User: My starting design is a nanobody against thioredoxin. How does it sit on the target?

Target: MPVIRTCRQCGRKNRVPAGRLSDTGRCGVCKSSLPPLDEPLEVDPELFTEVVQNAHVPVLVDFWAAWCGPCRMAAPEVARTAADMAGKAIVVKVDTERYPALAARFNVRGIPHFVVFHAGQPVAQQAGVVNHQQLESWLKSAGSPSAA

Starting nanobody: EVQLVESGGGVVQPGGSLRLSCAASGFTDNIATMYWYRQAAGIERELIASISARGYTDYVDSVKGRFTISRDNSENTMYLQMNSLRAEDTGLYYCARLVVTLDLYPYPSVPLEKYWGQGTLVTVSS

Expert: It uses two patches. With each chain numbered sequentially, its CDR2 residues S52, Y56 and D58, along with Y35 and L47, cover target E97 to A101. In CDR3, L98, V100, V110 and L112 gather around target W67, while the backbones of P108, V110 and L112 hydrogen-bond to those of target V129, I111 and R109, respectively. All structures and binding changes here are computed, and none has been checked by experiment.

User: Each step is compared with the best design so far, the reference. What does R to F at position 54 do?

Expert: This CDR2 arginine only grazes target E97. The mutation brings a large predicted loss, and the variant has no reliable pose. A positive charge near that glutamate may matter more than the light contact suggests.

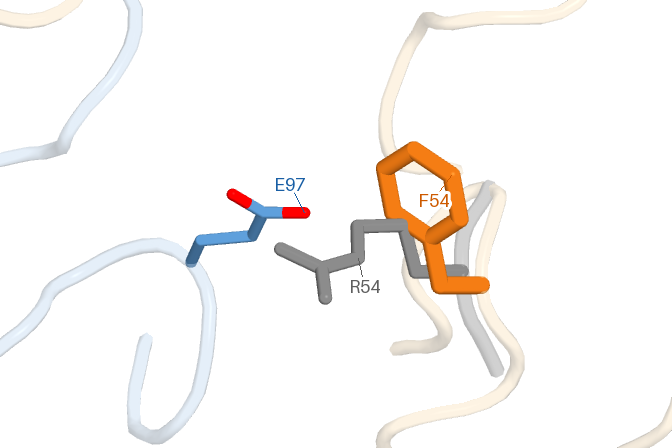
R to F at position 54 is overlaid on the earlier pose beside target E97, with the old side chain gray, the new one orange and the target blue. Each close-up shows one of several predicted models, with close polar atoms joined by dashes; the text follows the consensus of the predictions, so the two can differ.

User: What about L to Y at position 112?

Expert: In CDR3, L112 lies against target W67 and the V108 to I111 loop. The predicted loss is large, with no dependable placement for the nanobody. Tyrosine's size and polar tip together may suit this site poorly.

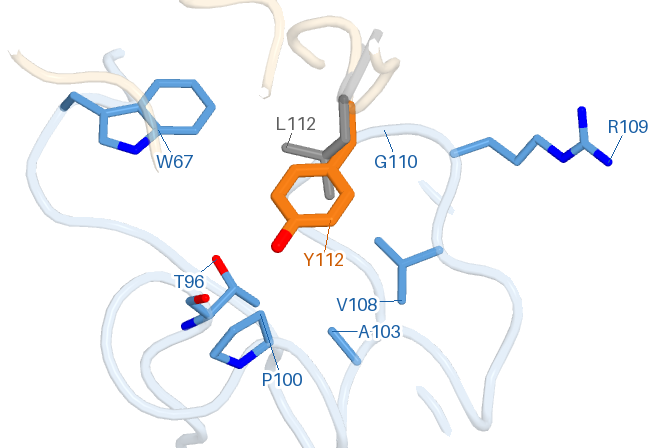
L to Y at position 112 is shown among target W67, T96 and V108 to G110.

User: And S to R at position 52 with Y to F at position 107?

Expert: S52 in CDR2 rests against target E97, while Y107 in CDR3 has no lasting contact. The pair gives a large predicted loss and no trustworthy pose. Arginine might crowd a space that fits serine, but either mutation could be responsible.

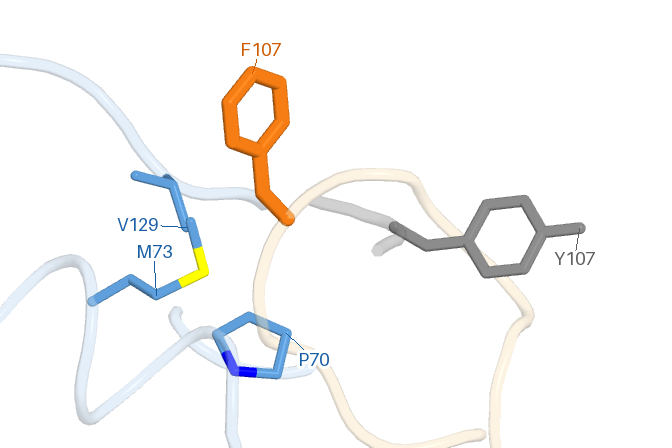
Y to F at position 107 is overlaid on the earlier pose near target P70, M73 and V129.

User: How about D to G at position 58 with Y to E at position 105?

Expert: D58 in CDR2 touches target Y99 and P100 and hydrogen-bonds to the backbone of A101; Y105 in CDR3 brushes target P70. A large loss is predicted, and the pose is uncertain. Glycine has no side chain to make that hydrogen bond, though the new glutamate may also contribute.

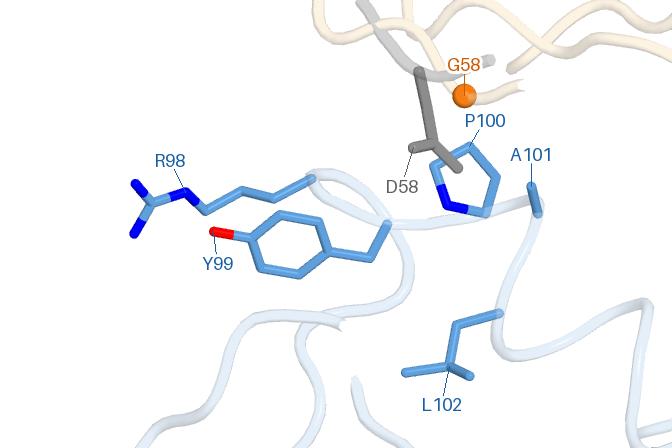
D to G at position 58 is shown beside target R98 to L102.

User: What happens with L to F at position 112?

Expert: The leucine sits between target W67 and the V108 to I111 loop. This is a predicted gain, and the variant becomes the reference. F112 keeps those contacts and the backbone bond to target R109, and also reaches T96. The ring probably fills the site more fully, and the contrast with tyrosine points to the hydroxyl as the earlier difficulty.

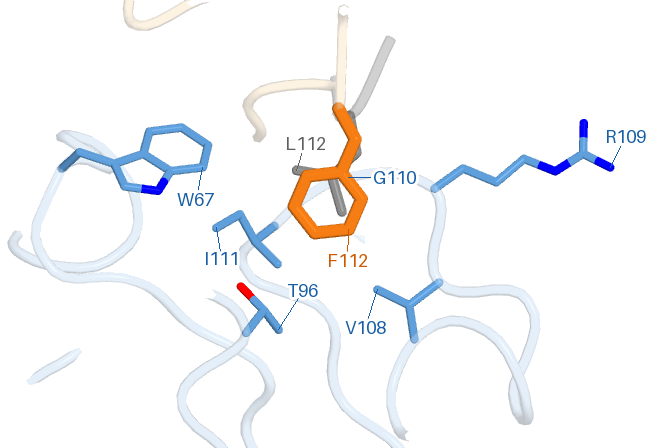
L to F at position 112 is shown with target W67, T96 and V108 to I111.

User: And P to I at position 108?

Expert: This CDR3 proline makes a backbone hydrogen bond with target V129. Predicted binding is essentially unchanged, so the reference stays. Isoleucine only skims target P70, P112, G128 and V129, without that bond. The contacts do not explain why this costs so little.

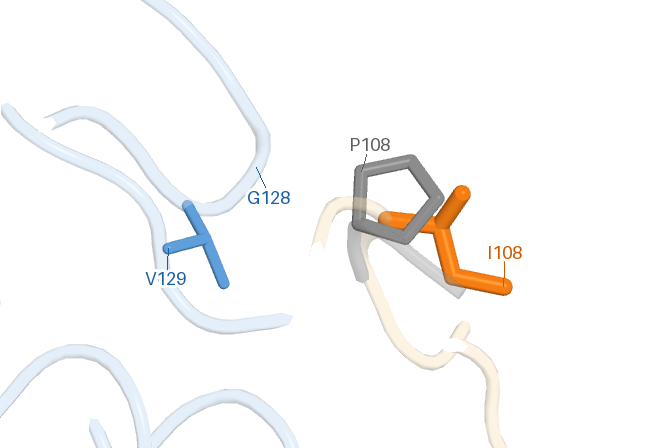
P to I at position 108 is shown next to target G128 and V129.

User: What does P to K at position 111 do?

Expert: P111 in CDR3 lightly touches target R109 and G110. The result is a predicted gain, and K111 is carried forward. Lysine touches the same residues just as lightly, but contacts shift elsewhere. Binder V100, L102 and Y107 pick up target W67, P70 and Q126, respectively, while binder Y35 leaves target P100 and binder F112 leaves target T96 and V108. Removing the rigid proline may let CDR3 settle differently.

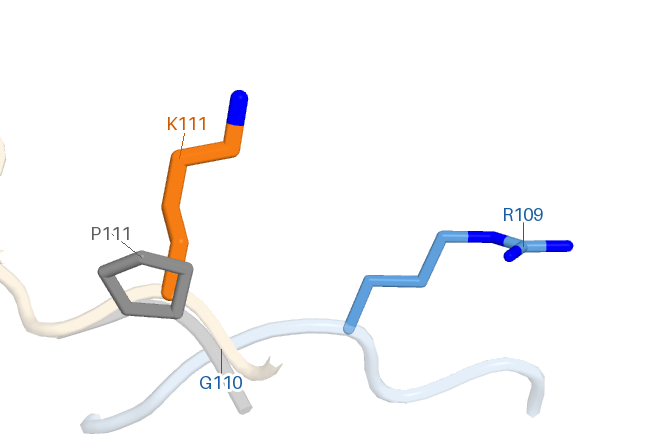
P to K at position 111 is shown beside target R109 and G110.

User: How does Y to E at position 56 fare?

Expert: Y56 in CDR2 lies along target E97 and R98. Replacing it causes a large predicted loss and leaves no reliable pose. Glutamate gives up the broad aromatic surface and probably brings a repelling charge close to target E97.

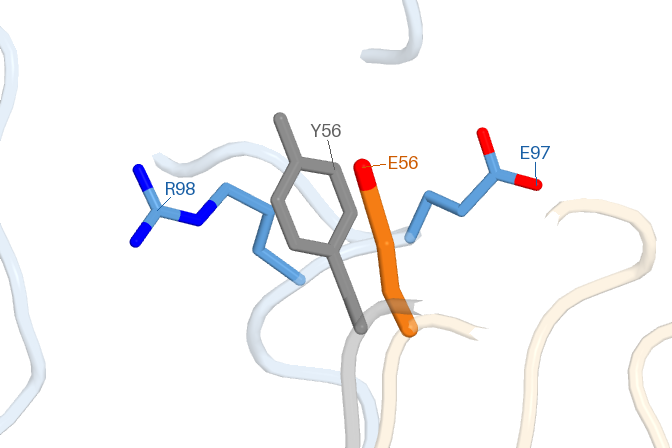
Y to E at position 56 is shown with target E97 and R98.

User: What about R to Y at position 54 with D to N at position 58?

Expert: In this reference, binder R54 forms a salt bridge with target E97, and binder D58 still holds target Y99 to A101. Together the mutations produce a large predicted loss. Y54 merely grazes target W67 and E97, N58 bonds to the backbone of target R98 instead, and binder T33 gains a hydrogen bond to E97. These neutral contacts seem to be poor substitutes for the charged ones, although the two effects cannot be separated.

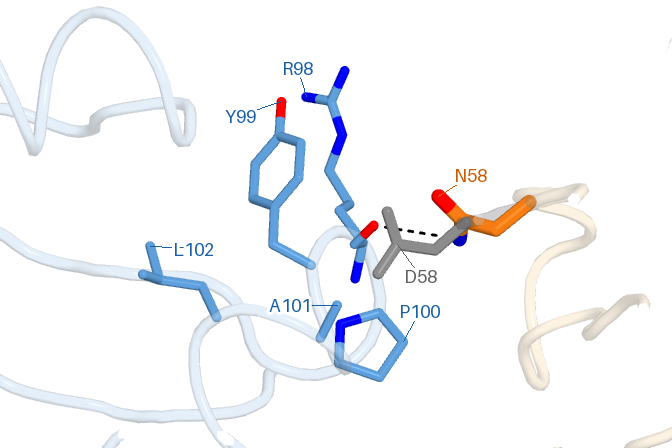
D to N at position 58 is shown against target R98 to L102.

User: And Y to G at position 105 with F to L at position 112?

Expert: Binder Y105 now has no stable contact, while F112 touches target W67 and R109 to I111. This step yields a predicted gain, and both mutations enter the reference. G105 makes no lasting contact either. L112 keeps the backbone bond to target R109 and rests on R109 and I111, while binder Y107 and V110 lose packing against target Q126 and I111, respectively. The contacts do not account for the gain. Glycine may relax the loop, but it is not tested alone.

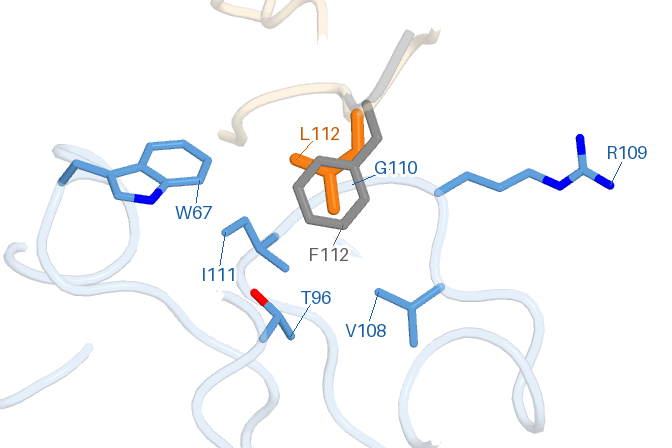
F to L at position 112 is shown among target W67, T96 and V108 to I111.

User: What does S to I at position 109 do?

Expert: S109 in CDR3 brushes target P70, I111, P112 and G128. The prediction stays about level, so serine remains. Isoleucine fits against target G110, I111, A127 and G128, and binder P108 reaches target M73. The added packing apparently brings no net benefit.

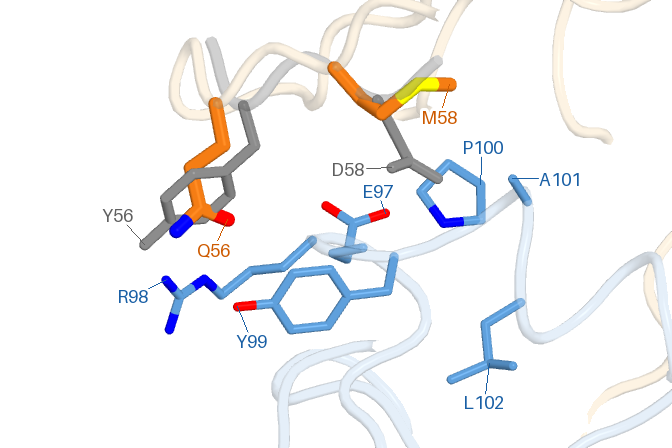
D to M at position 58 and Y to Q at position 56 are shown beside target E97 to L102.

User: Before that mutation at position 109, the series has a step on the same reference: Y to Q at position 56 with D to M at position 58. How does it fare?

Expert: Binder Y56 covers target E97 and R98, and binder D58 holds target Y99 to A101. The predicted loss is large, so neither mutation is kept. Q56 retains only target R98, M58 retains only target P100, and binder S52 loses its hydrogen bond to target E97. Losing the ring and the bond to the A101 backbone likely loosens the CDR2 patch, with each mutation's share unknown.

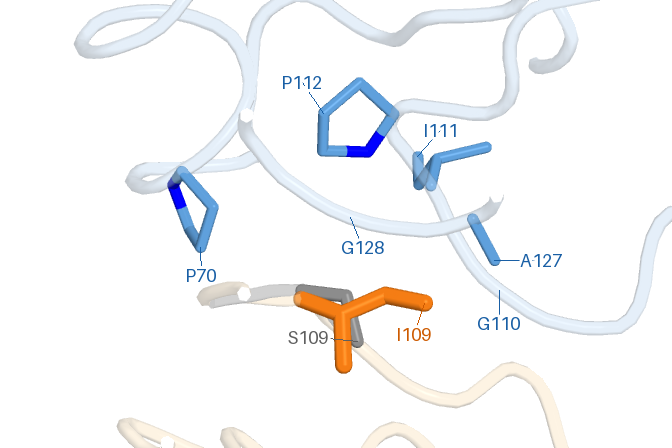
S to I at position 109 is shown with target P70, G110 to P112, A127 and G128.

User: How about Y to L at position 107?

Expert: Binder Y107 now lies on target G128 and V130. Neither a clear gain nor a loss is predicted, and the reference stands. Leucine keeps both contacts and adds target Q126; binder Y35 regains target P100, while binder V110 leaves target W67. An aromatic ring seems unnecessary here.

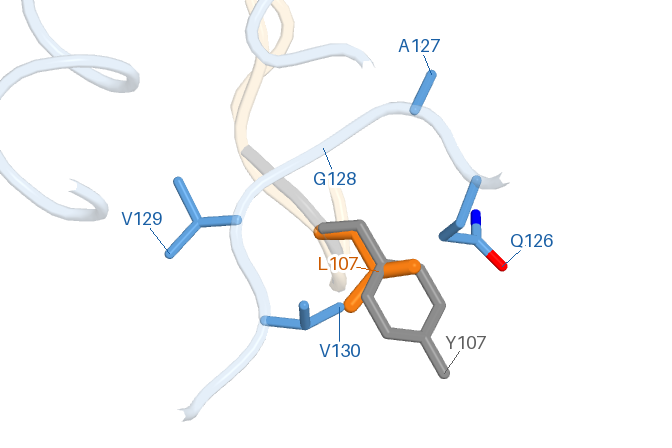
Y to L at position 107 is shown along target Q126 to V130.

User: And P to W at position 108?

Expert: Binder P108 now rests on target P70 and V129, with its backbone bond to V129. Tryptophan gives a predicted loss and is not kept. It preserves those contacts and adds target M73, while binder D58 gains target R98 and binder V110 gains target I111. Since isoleucine is tolerated, the bulkier ring may strain the loop, though the contacts reveal no penalty.

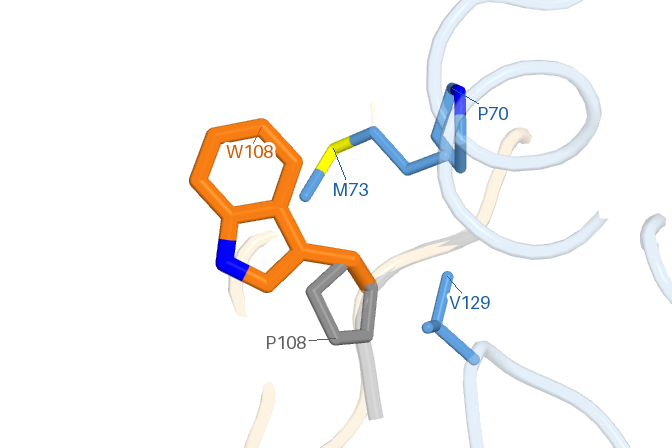
P to W at position 108 is shown with target P70, M73 and V129.

User: What does L to Y at position 112 do in this reference?

Expert: Binder L112 touches target R109 and I111 and bonds to the R109 backbone. A loss is predicted, so leucine stays. Tyrosine keeps these contacts, adds target W67 and G110, and hydrogen-bonds to T96, but binder L98 loses W67. Accommodating the hydroxyl may cost more than its bond returns.

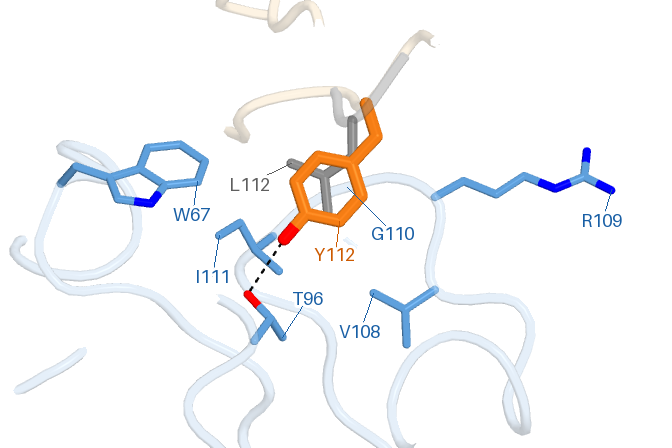
L to Y at position 112 is shown with target W67, T96 and V108 to I111.

User: Which design comes out best?

Expert: It is the one with Y to G at position 105 and P to K at position 111, a large predicted gain over the start with a confidently modelled interface.

Best design: EVQLVESGGGVVQPGGSLRLSCAASGFTDNIATMYWYRQAAGIERELIASISARGYTDYVDSVKGRFTISRDNSENTMYLQMNSLRAEDTGLYYCARLVVTLDLGPYPSVKLEKYWGQGTLVTVSS

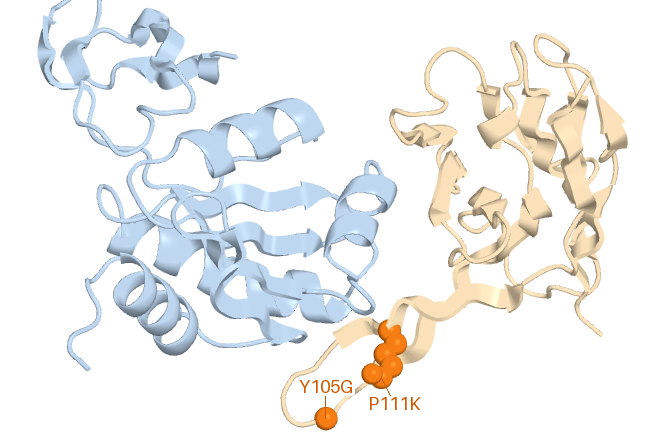
The whole complex shows the target in pale blue and the binder in pale orange, with orange spheres marking the side chains that differ from the start.

User: What does this target want from a binder?

Expert: Against target E97 to A101, the predictions favor an aromatic residue at binder position 56 and arginine at 54. They also favor keeping the small S52 and the hydrogen-bonding D58, though that evidence comes only from paired mutations.

Around target W67 and P70, they favor the nonpolar binder residues L98, V100, L102, P108 and V110, with CDR3 backbone bonds to target R109, I111 and V129. Binder position 112 suits leucine or phenylalanine, 111 does better with lysine than proline, and 105 needs no side chain. They argue against glutamate at 56, phenylalanine at 54, tryptophan at 108 and tyrosine at 112, and against adding bulk merely to make more contact.